# Design review: a nanobody against the bacterial toxin RelG

The target is RelG, the toxin half of a bacterial toxin–antitoxin pair. The binder is a nanobody, a single antibody domain that reaches its target mainly through three loops, CDR1, CDR2 and CDR3. Every structure and every binding outcome described here comes from computer prediction; none is a laboratory measurement. Residues are numbered sequentially along each chain as shown, not by an antibody scheme.

Target, RelG: MGYKVTWHETAVEDLRRLDEAGAREFVDKVDDHLSEDPLALGKPLKGIFRGLFRYRCGDYRVIYSIDRQEERLVVLTVGHGKEVYRKPG

Starting design: QVQLVQSGGGLVQAGGSLRLSCAASVRLSDLLYIGWYRQAPGKQRELVADILNFGLLLYADSGKGRFTISRDNAKNTVYLQMNRLKPEDTAVYYCHAKTRGGGGIEAWGQGTQVTVSS

Co-folded model of the target and the binder:
Amino acid sequence: MGYKVTWHETAVEDLRRLDEAGAREFVDKVDDHLSEDPLALGKPLKGIFRGLFRYRCGDYRVIYSIDRQEERLVVLTVGHGKEVYRKPG
Amino acid sequence: QVQLVQSGGGLVQAGGSLRLSCAASVRLSDLLYIGWYRQAPGKQRELVADILNFGLLLYADSGKGRFTISRDNAKNTVYLQMNRLKPEDTAVYYCHAKTRGGGGIEAWGQGTQVTVSS
């Protein structure tokens, strides 16, 4: 009973910056793990980013939104742990 | 269950081109990714090119600039166009896919030999 994952253009662009192994590994992790319990596995953001969540899996950081009614998860940004400084947008 | 049926391949001289095809028994939209691996004699199987569920294309460095992966959703088929082939591209090429969702099912095609002679 997992959430359906959708990828925003900004996240797709972030994935283009990773090598092929990194991008594929990240897609696997989101689809296999985060999608199963995104409310529990992520941390809600506050302030102007209220409604968004942050998840760290290994060396990756992701920002995403959740549509509980449709059970959809929208990935908004992806970063590698060393240089994750991009804000959700 | 996912079945992948490959076609194409064969013997070609260096500098030539080949196009590989892989037909899936399910809609391509039901896959998390589908793409191509290859295995040369004495080497481990390596990724060549991949199409992710949202259309992002990934290429390994060995074929980047020479290989193009594409798909035809109406035919549930993925193609690998290989141009300017080198003897180092000689390998058995495998189509590989994984279905969407946790615990996704992986499938491999039967493999096709590509041999590039000098």

In its modelled pose, the starting design sits against a helical face of RelG and the edge of a neighboring strand. The face is mixed. Target residues Trp7, Val12, Leu15 and Val27 offer greasy surface, Arg24 brings a positive charge, and Asp28, Asp31 and Asp32 form an acidic stretch. From CDR2, binder Phe54 lies among the greasy residues, while Leu56 and Leu58 rest on Leu15, Arg16 and Glu20. From CDR1, Leu32 packs against Val27, Asp28 and Asp31, and Tyr33 contacts Arg24 and Asp28. Framework residue Tyr37 hydrogen-bonds Arg24. In CDR3, Lys98 forms salt bridges with Asp28 and Asp32, the backbone of Gly101 hydrogen-bonds Asp31, and the Arg100 side chain bonds to the backbone of Val5 despite lying near the like charge of Lys4.

Each variant below is built on the template, meaning the best design so far, and is compared with it.

1. Gly103 to Arg. Gly103 is in CDR3, at the margin of the interface, with only a marginal approach to target Asp32. The calculation rates this variant about level with the template, so the substitution is not carried forward. Arg103 grazes Asp32 and Glu36 without settling on either, and Leu32 gives up its packing on Asp28. A positive charge near two acidic residues could help, but here it probably makes too little contact to matter.

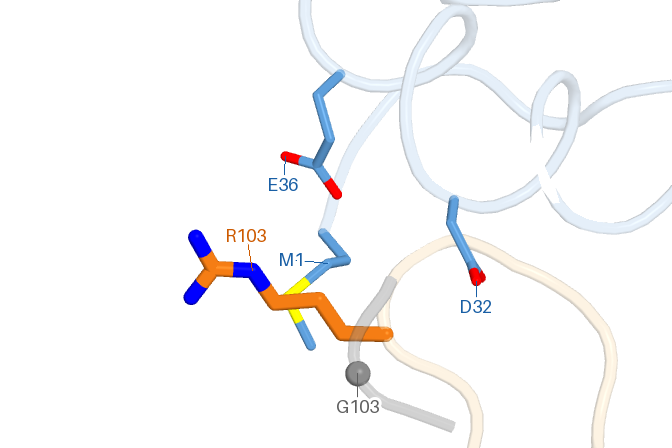
Gly103 to Arg, with the old side chain gray, the new one orange, and target residues Met1, Asp32 and Glu36 blue. Each close-up shows one of several predicted models, with close polar atoms joined by dashes; the text goes by what most predictions agree on, which may be fewer bonds.

2. Leu58 to Ile. Leu58, at the far end of CDR2, packs on target Glu20. The variant is favored by the calculation, by a plain margin, and Ile58 joins the template. The new side chain packs on Arg24 instead of Glu20. Leucine and isoleucine are equally greasy and alike in size, so the difference presumably lies in shape; the contacts alone do not fully explain the gain.

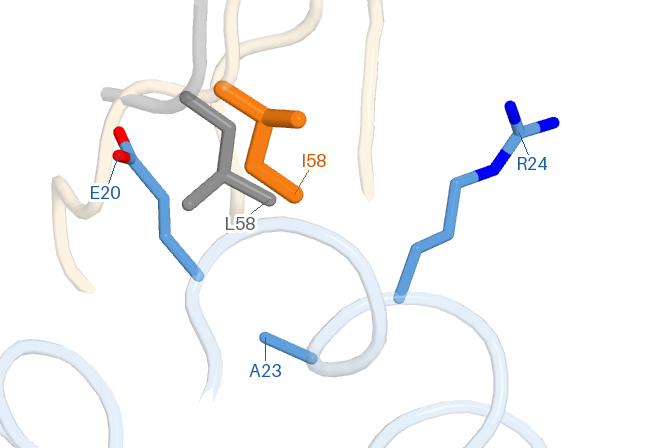
Leu58 to Ile, shown with target residues Glu20, Ala23 and Arg24.

3. Asn53 to Phe. Asn53 is in CDR2 and makes no steady contact with the target. With Phe in its place, the design is far more likely to bind, by the model, and Phe53 is carried forward. The new ring packs on Trp7, Leu15 and Val27. Neighboring Phe54 leaves Trp7 and Val12 and gains Arg16, Leu52 picks up Ala23, and the Gly101 backbone pairs with that of Val5. Leu32 loses Asp28. The likely reason is that a greasy aromatic suits this greasy patch better than a polar amide.

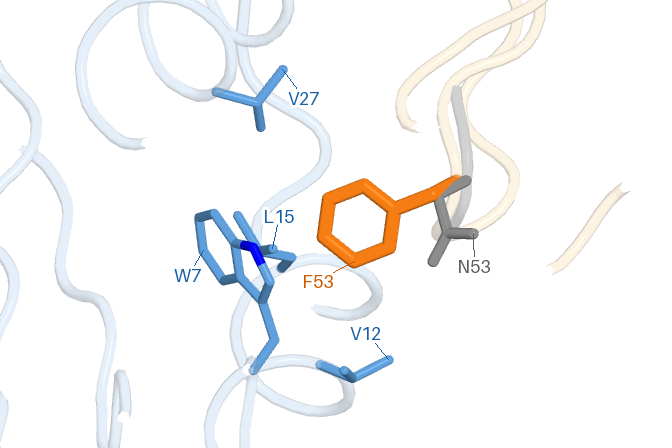
Asn53 to Phe, shown with target residues Trp7, Val12, Leu15 and Val27.

4. Tyr33 to Trp, together with Gly104 to Asn. In CDR1, Tyr33 packs on Arg24 and Asp28 and hydrogen-bonds Asp28; in CDR3, Gly104 comes only marginally near Asp31 and Asp32. The pair is strongly disfavored by the calculation, and the template is unchanged. The model finds no placement it trusts, so no new contacts can be read. Tryptophan is bulkier than tyrosine and asparagine bulkier than glycine, and either could be the cause; the variant does not separate them.

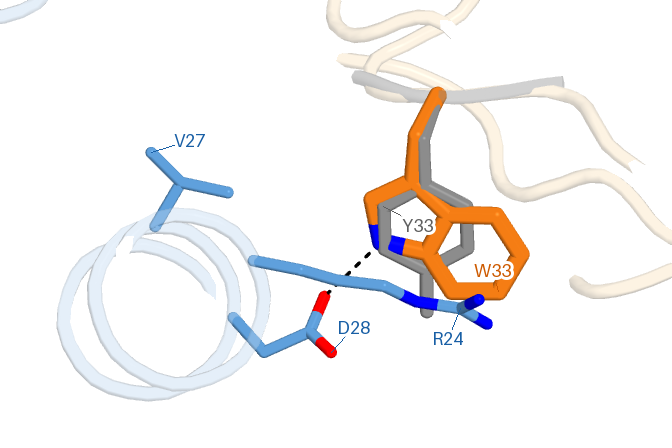
Tyr33 to Trp, shown with target residues Arg24, Val27 and Asp28.

5. Phe53 to Tyr. The Phe53 now in the template packs on Trp7, Leu15 and Val27, and this substitution adds a single hydroxyl. By the model, the variant is far less likely to bind, and Phe53 stays. Tyr53 hydrogen-bonds the backbone of Val5 and still packs on Trp7, but no longer on Leu15 or Val27. Around it, Leu52 moves from Ala23 and Arg24 to Val27, and Phe54 returns to Trp7 and Val12, leaving Arg16. One new hydrogen bond apparently does not repay putting a polar group in a greasy patch.

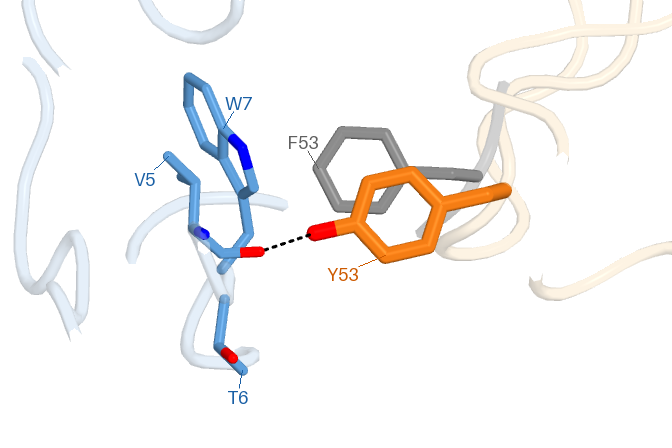
Phe53 to Tyr, shown with target residues Val5, Thr6 and Trp7.

6. Gly101 to Lys. Gly101, in CDR3, touches RelG through its backbone alone, bonding to the backbone of Val5 and to Asp31. The calculation disfavors the change heavily, so glycine is kept. Lys101 holds the backbone bond to Asp31 but loses the one to Val5, and Gly102 loses its own backbone bond to Asp31. A long side chain probably prevents the loop from lying as close as glycine allows, and its positive charge near Asp31 does not make up for that.

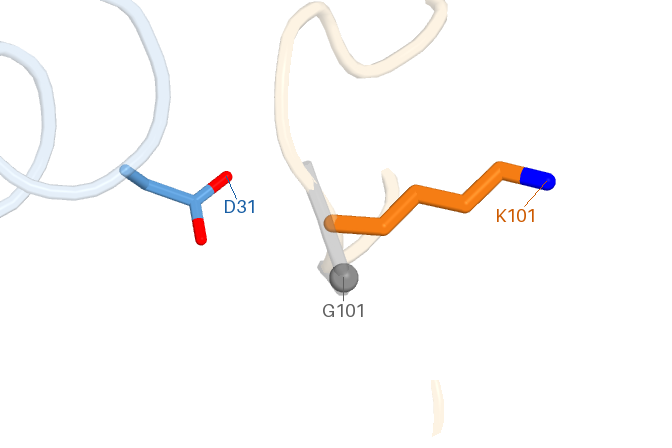
Gly101 to Lys, shown with target residue Asp31.

7. Leu32 to Phe, together with Leu52 to Tyr. Leu32 in CDR1 packs on Val27 and Asp31, and Leu52 in CDR2 packs on Ala23 and Arg24. This double variant is much less likely to bind, by the model, and neither substitution is kept. The pose is too uncertain to show where the new rings go. Both replacements are larger than leucine, so crowding is a plausible cause, but the blame cannot be divided between them.

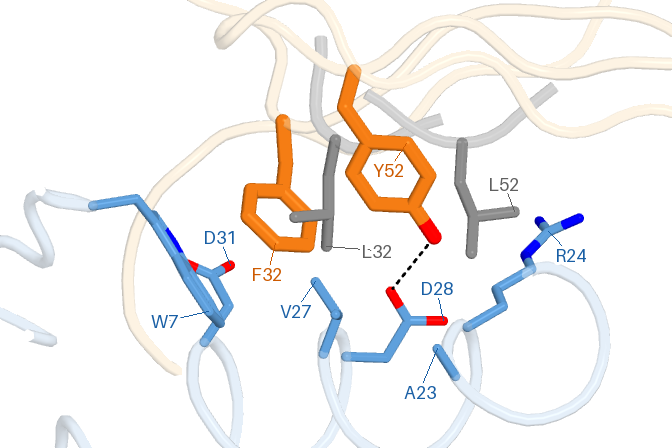
Leu32 to Phe and Leu52 to Tyr, shown with target residues Trp7, Ala23, Arg24, Val27, Asp28 and Asp31.

8. Gly103 to Leu. In the current template, Gly103 pairs backbone to backbone with Asp31. Leucine here is disfavored by the calculation, plainly though not drastically, and the template stands. The backbone pairing disappears, leaving Leu103 with only a glancing approach to Asp31. A greasy side chain probably has little to gain beside acidic residues.

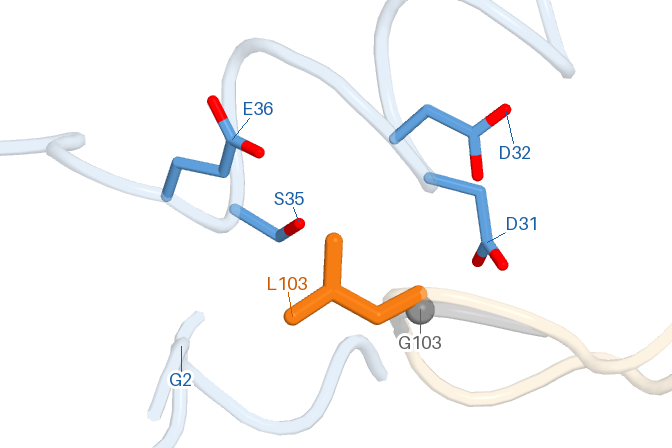
Gly103 to Leu, shown with target residues Gly2, Asp31, Asp32, Ser35 and Glu36.

9. Lys98 to Arg. Lys98, in CDR3, forms salt bridges with Asp28 and Asp32. Although the charge is preserved, the variant is far less likely to bind, by the model, and lysine stays. Arg98 keeps both salt bridges; the one listed loss is elsewhere, where Phe53 no longer packs on Leu15. Arginine's bulkier head group may disturb the fit, but the contacts do not account for so large a drop.

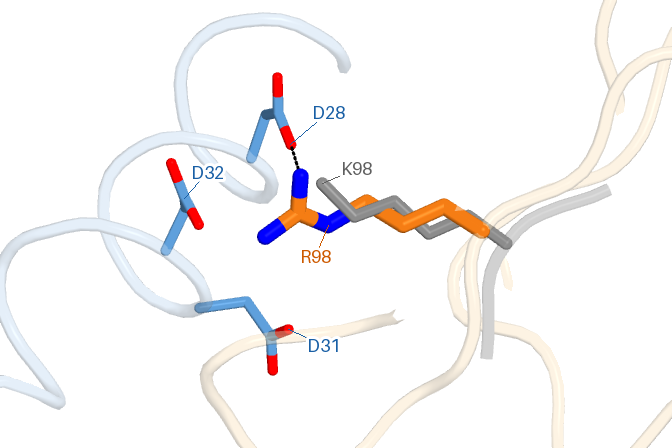
Lys98 to Arg, shown with target residues Asp28, Asp31 and Asp32.

10. Leu52 to Ala. This time Leu52 is changed alone, removing most of a side chain that packs on Ala23 and Arg24. The calculation comes out heavily against the variant, and Leu52 remains. The model offers no reliable pose, so nothing can be said of new contacts. Alanine is probably too small to cover the surface that leucine covers.

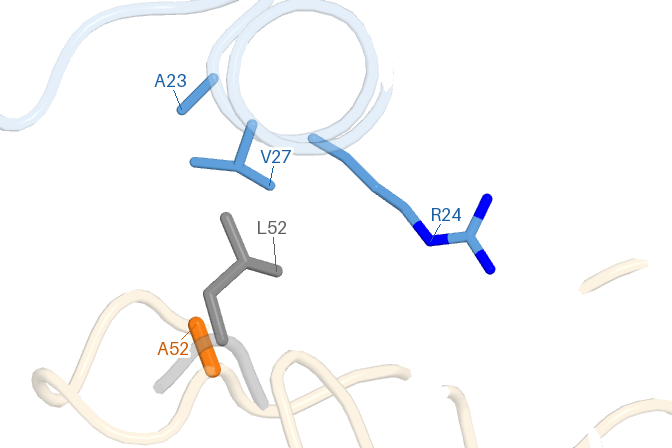
Leu52 to Ala, shown with target residues Ala23, Arg24 and Val27.

11. Phe53 to Ile. The ring that packs on Trp7, Leu15 and Val27 gives way to a smaller, branched, equally greasy side chain. The variant is strongly disfavored by the calculation, and Phe53 is retained. Its pose is not well enough defined to interpret. Greasiness alone seems insufficient here, and the size or aromatic character of phenylalanine probably matters as well.

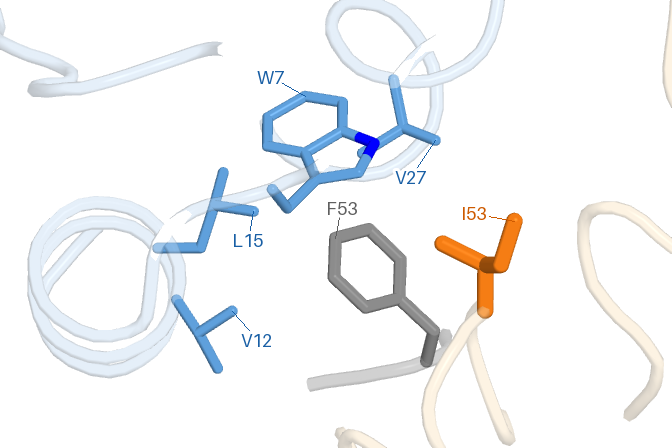
Phe53 to Ile, shown with target residues Trp7, Val12, Leu15 and Val27.

12. Gly103 to Arg. This is the substitution from paragraph 1, now on a template that carries Ile58 and Phe53, where Gly103 pairs with the backbone of Asp31. Here the variant is more likely to bind, by the model, and Arg103 enters the template. It keeps the backbone pairing, packs on Met1 and Glu36, and forms a salt bridge with Glu36. Opposite charges offer a reasonable explanation, since the arginine now reaches an acidic partner it only grazed before.

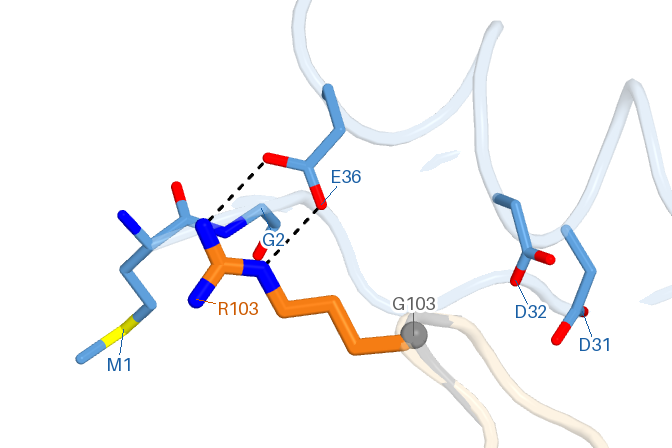
Gly103 to Arg, shown with target residues Met1, Gly2, Asp31, Asp32 and Glu36.

13. Gly102 to Phe. Gly102, in CDR3, contributes a backbone hydrogen bond to Asp31. The calculation strongly disfavors the change, and the glycine stays. No trustworthy pose emerges. A large ring probably does not fit where the loop backbone runs so close to the target.

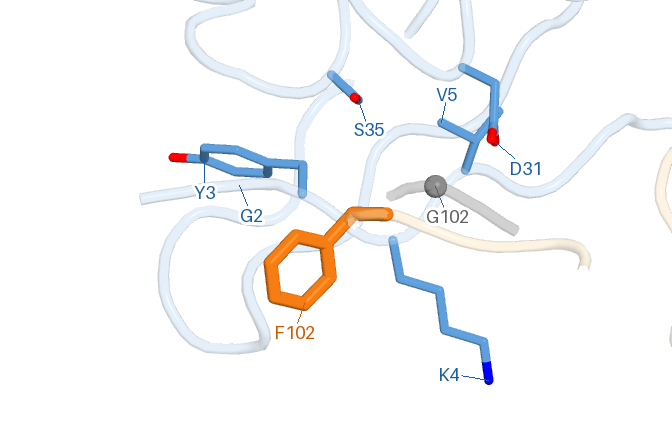
Gly102 to Phe, shown with target residues Gly2, Tyr3, Lys4, Val5, Asp31 and Ser35.

14. Gly101 to Ala. This is the smallest possible side chain at the position whose backbone bonds to Val5 and Asp31. Even so, the variant is far less likely to bind, by the model, and Gly101 remains. Both backbone bonds are gone, with Ala101 only skirting Lys4 and Asp31, while Gly104 gains a backbone bond to Asp31. As with lysine here, the likely problem is the presence of any side chain.

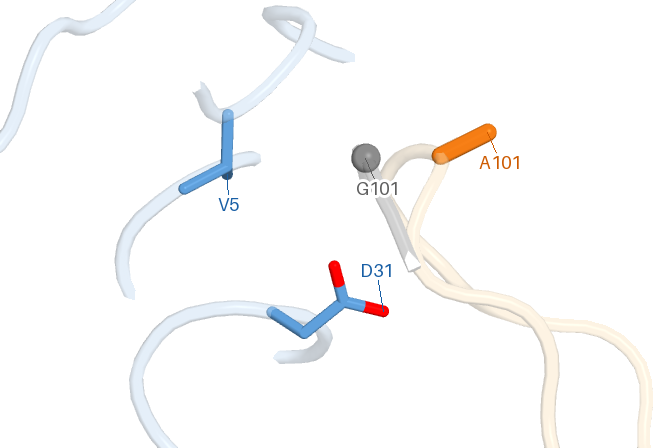
Gly101 to Ala, shown with target residues Val5 and Asp31.

15. Tyr33 to Arg, together with Phe54 to Tyr. Tyr33 packs on Arg24 and Asp28 and hydrogen-bonds Asp28; Phe54 packs on Leu15 and Arg16 and makes a backbone bond to Arg16. The pair is favored by the calculation, by a plain margin, and both substitutions are carried forward. Arg33 forms a salt bridge with Asp28 while packing on Arg24, a like charge. Tyr54 keeps only Leu15. Leu47 now packs on Arg24 and Leu56 on Glu20, while Arg103 loses its packing on Glu36. The new salt bridge may help, but the two changes are not separated.

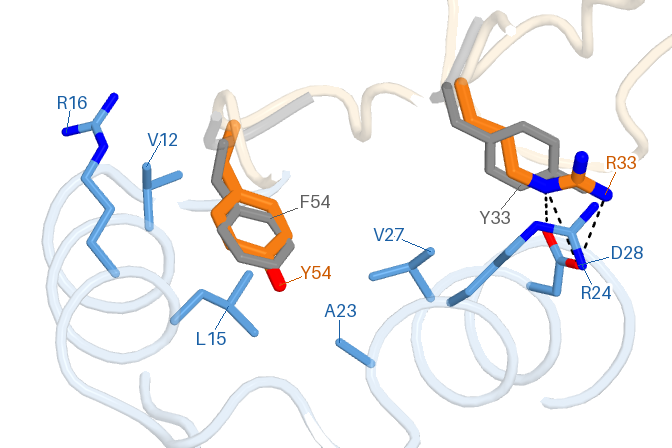
Tyr33 to Arg and Phe54 to Tyr, shown with target residues Val12, Leu15, Arg16, Ala23, Arg24, Val27 and Asp28.

16. Arg33 to Leu. This substitution removes the charge that pairs with Asp28 and sits near Arg24. The variant is less likely to bind, by the model, and Arg33 stays. Leu33 still packs on Arg24, but the salt bridge is lost and Leu47 no longer reaches Arg24. Attraction to Asp28 apparently outweighs repulsion from Arg24.

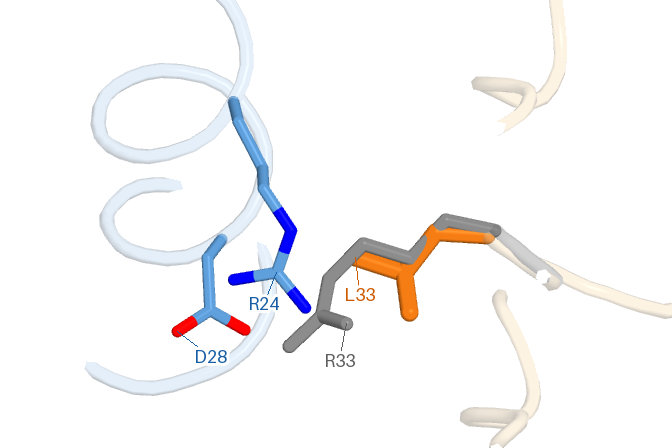
Arg33 to Leu, shown with target residues Arg24 and Asp28.

17. Asp50 to Pro. Asp50, in CDR2, packs on Arg24 and forms a salt bridge with it. The calculation disfavors proline by a large margin, and Asp50 is kept. The pose cannot be read with confidence. Proline has no charge to offer Arg24, which probably contributes, though its rigid backbone could also disturb the loop.

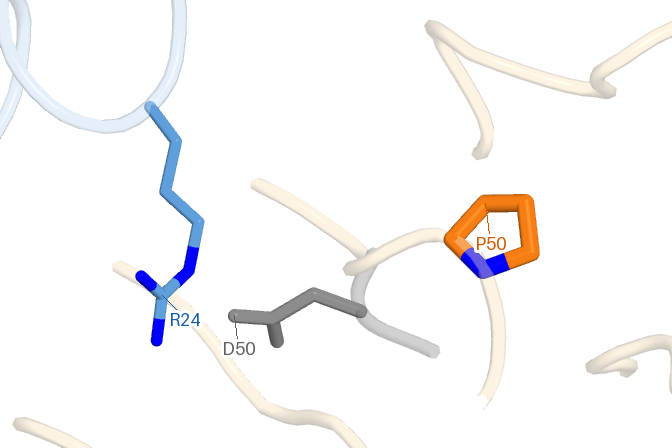
Asp50 to Pro, shown with target residue Arg24.

The overall best is the template after paragraph 15. It carries Arg33, Phe53, Tyr54, Ile58 and Arg103, and by the model it is far more likely to bind than the starting design.

Final design: QVQLVQSGGGLVQAGGSLRLSCAASVRLSDLLRIGWYRQAPGKQRELVADILFYGLLIYADSGKGRFTISRDNAKNTVYLQMNRLKPEDTAVYYCHAKTRGGRGIEAWGQGTQVTVSS

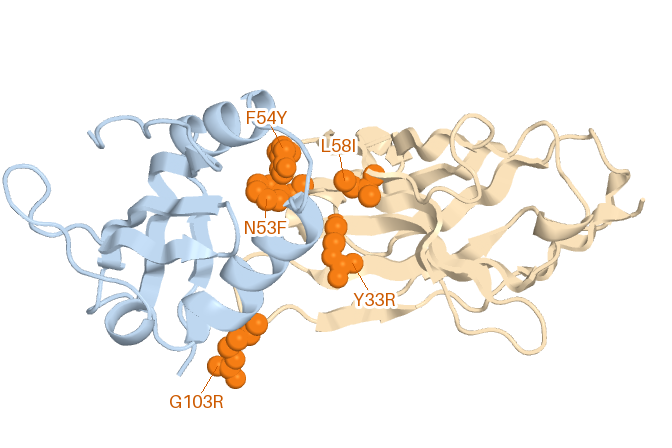
The whole final complex, with the target pale blue, the binder pale orange, and the side chains that differ from the start as orange spheres.

What the predictions favor against this face of RelG is a greasy center, matched charges around it and a slim CDR3 loop. Position 53 is the clearest case: phenylalanine on Trp7, Leu15 and Val27 is preferred to asparagine, tyrosine and isoleucine, so the side chain should be both aromatic and free of polar groups. Position 52 wants more bulk than alanine, and leucine serves; tyrosine there was tried only alongside a change at 32, so it remains an open question.

Arg24 and the acidic stretch call for opposite charges. Asp50 answers Arg24, and Lys98 answers Asp28 and Asp32, where even arginine is disfavored. At 33, arginine facing Asp28 is preferred to leucine, but its advantage over tyrosine was seen only together with Tyr54. Glycine is best left at 101, where both alanine and lysine are disfavored, and at 102, where phenylalanine is. Position 103 tolerates arginine and gains from it once Phe53 is in place, while leucine is disfavored; because the final pose no longer shows the salt bridge to Glu36, the reason for that gain is uncertain. Ile58 is also a modest guide, since it has no listed contact in the final pose.

The things to avoid are polar groups in the greasy center, side chains on the glycines that lie against Val5 and Asp31, and the loss of charges that pair with Arg24 or Asp28.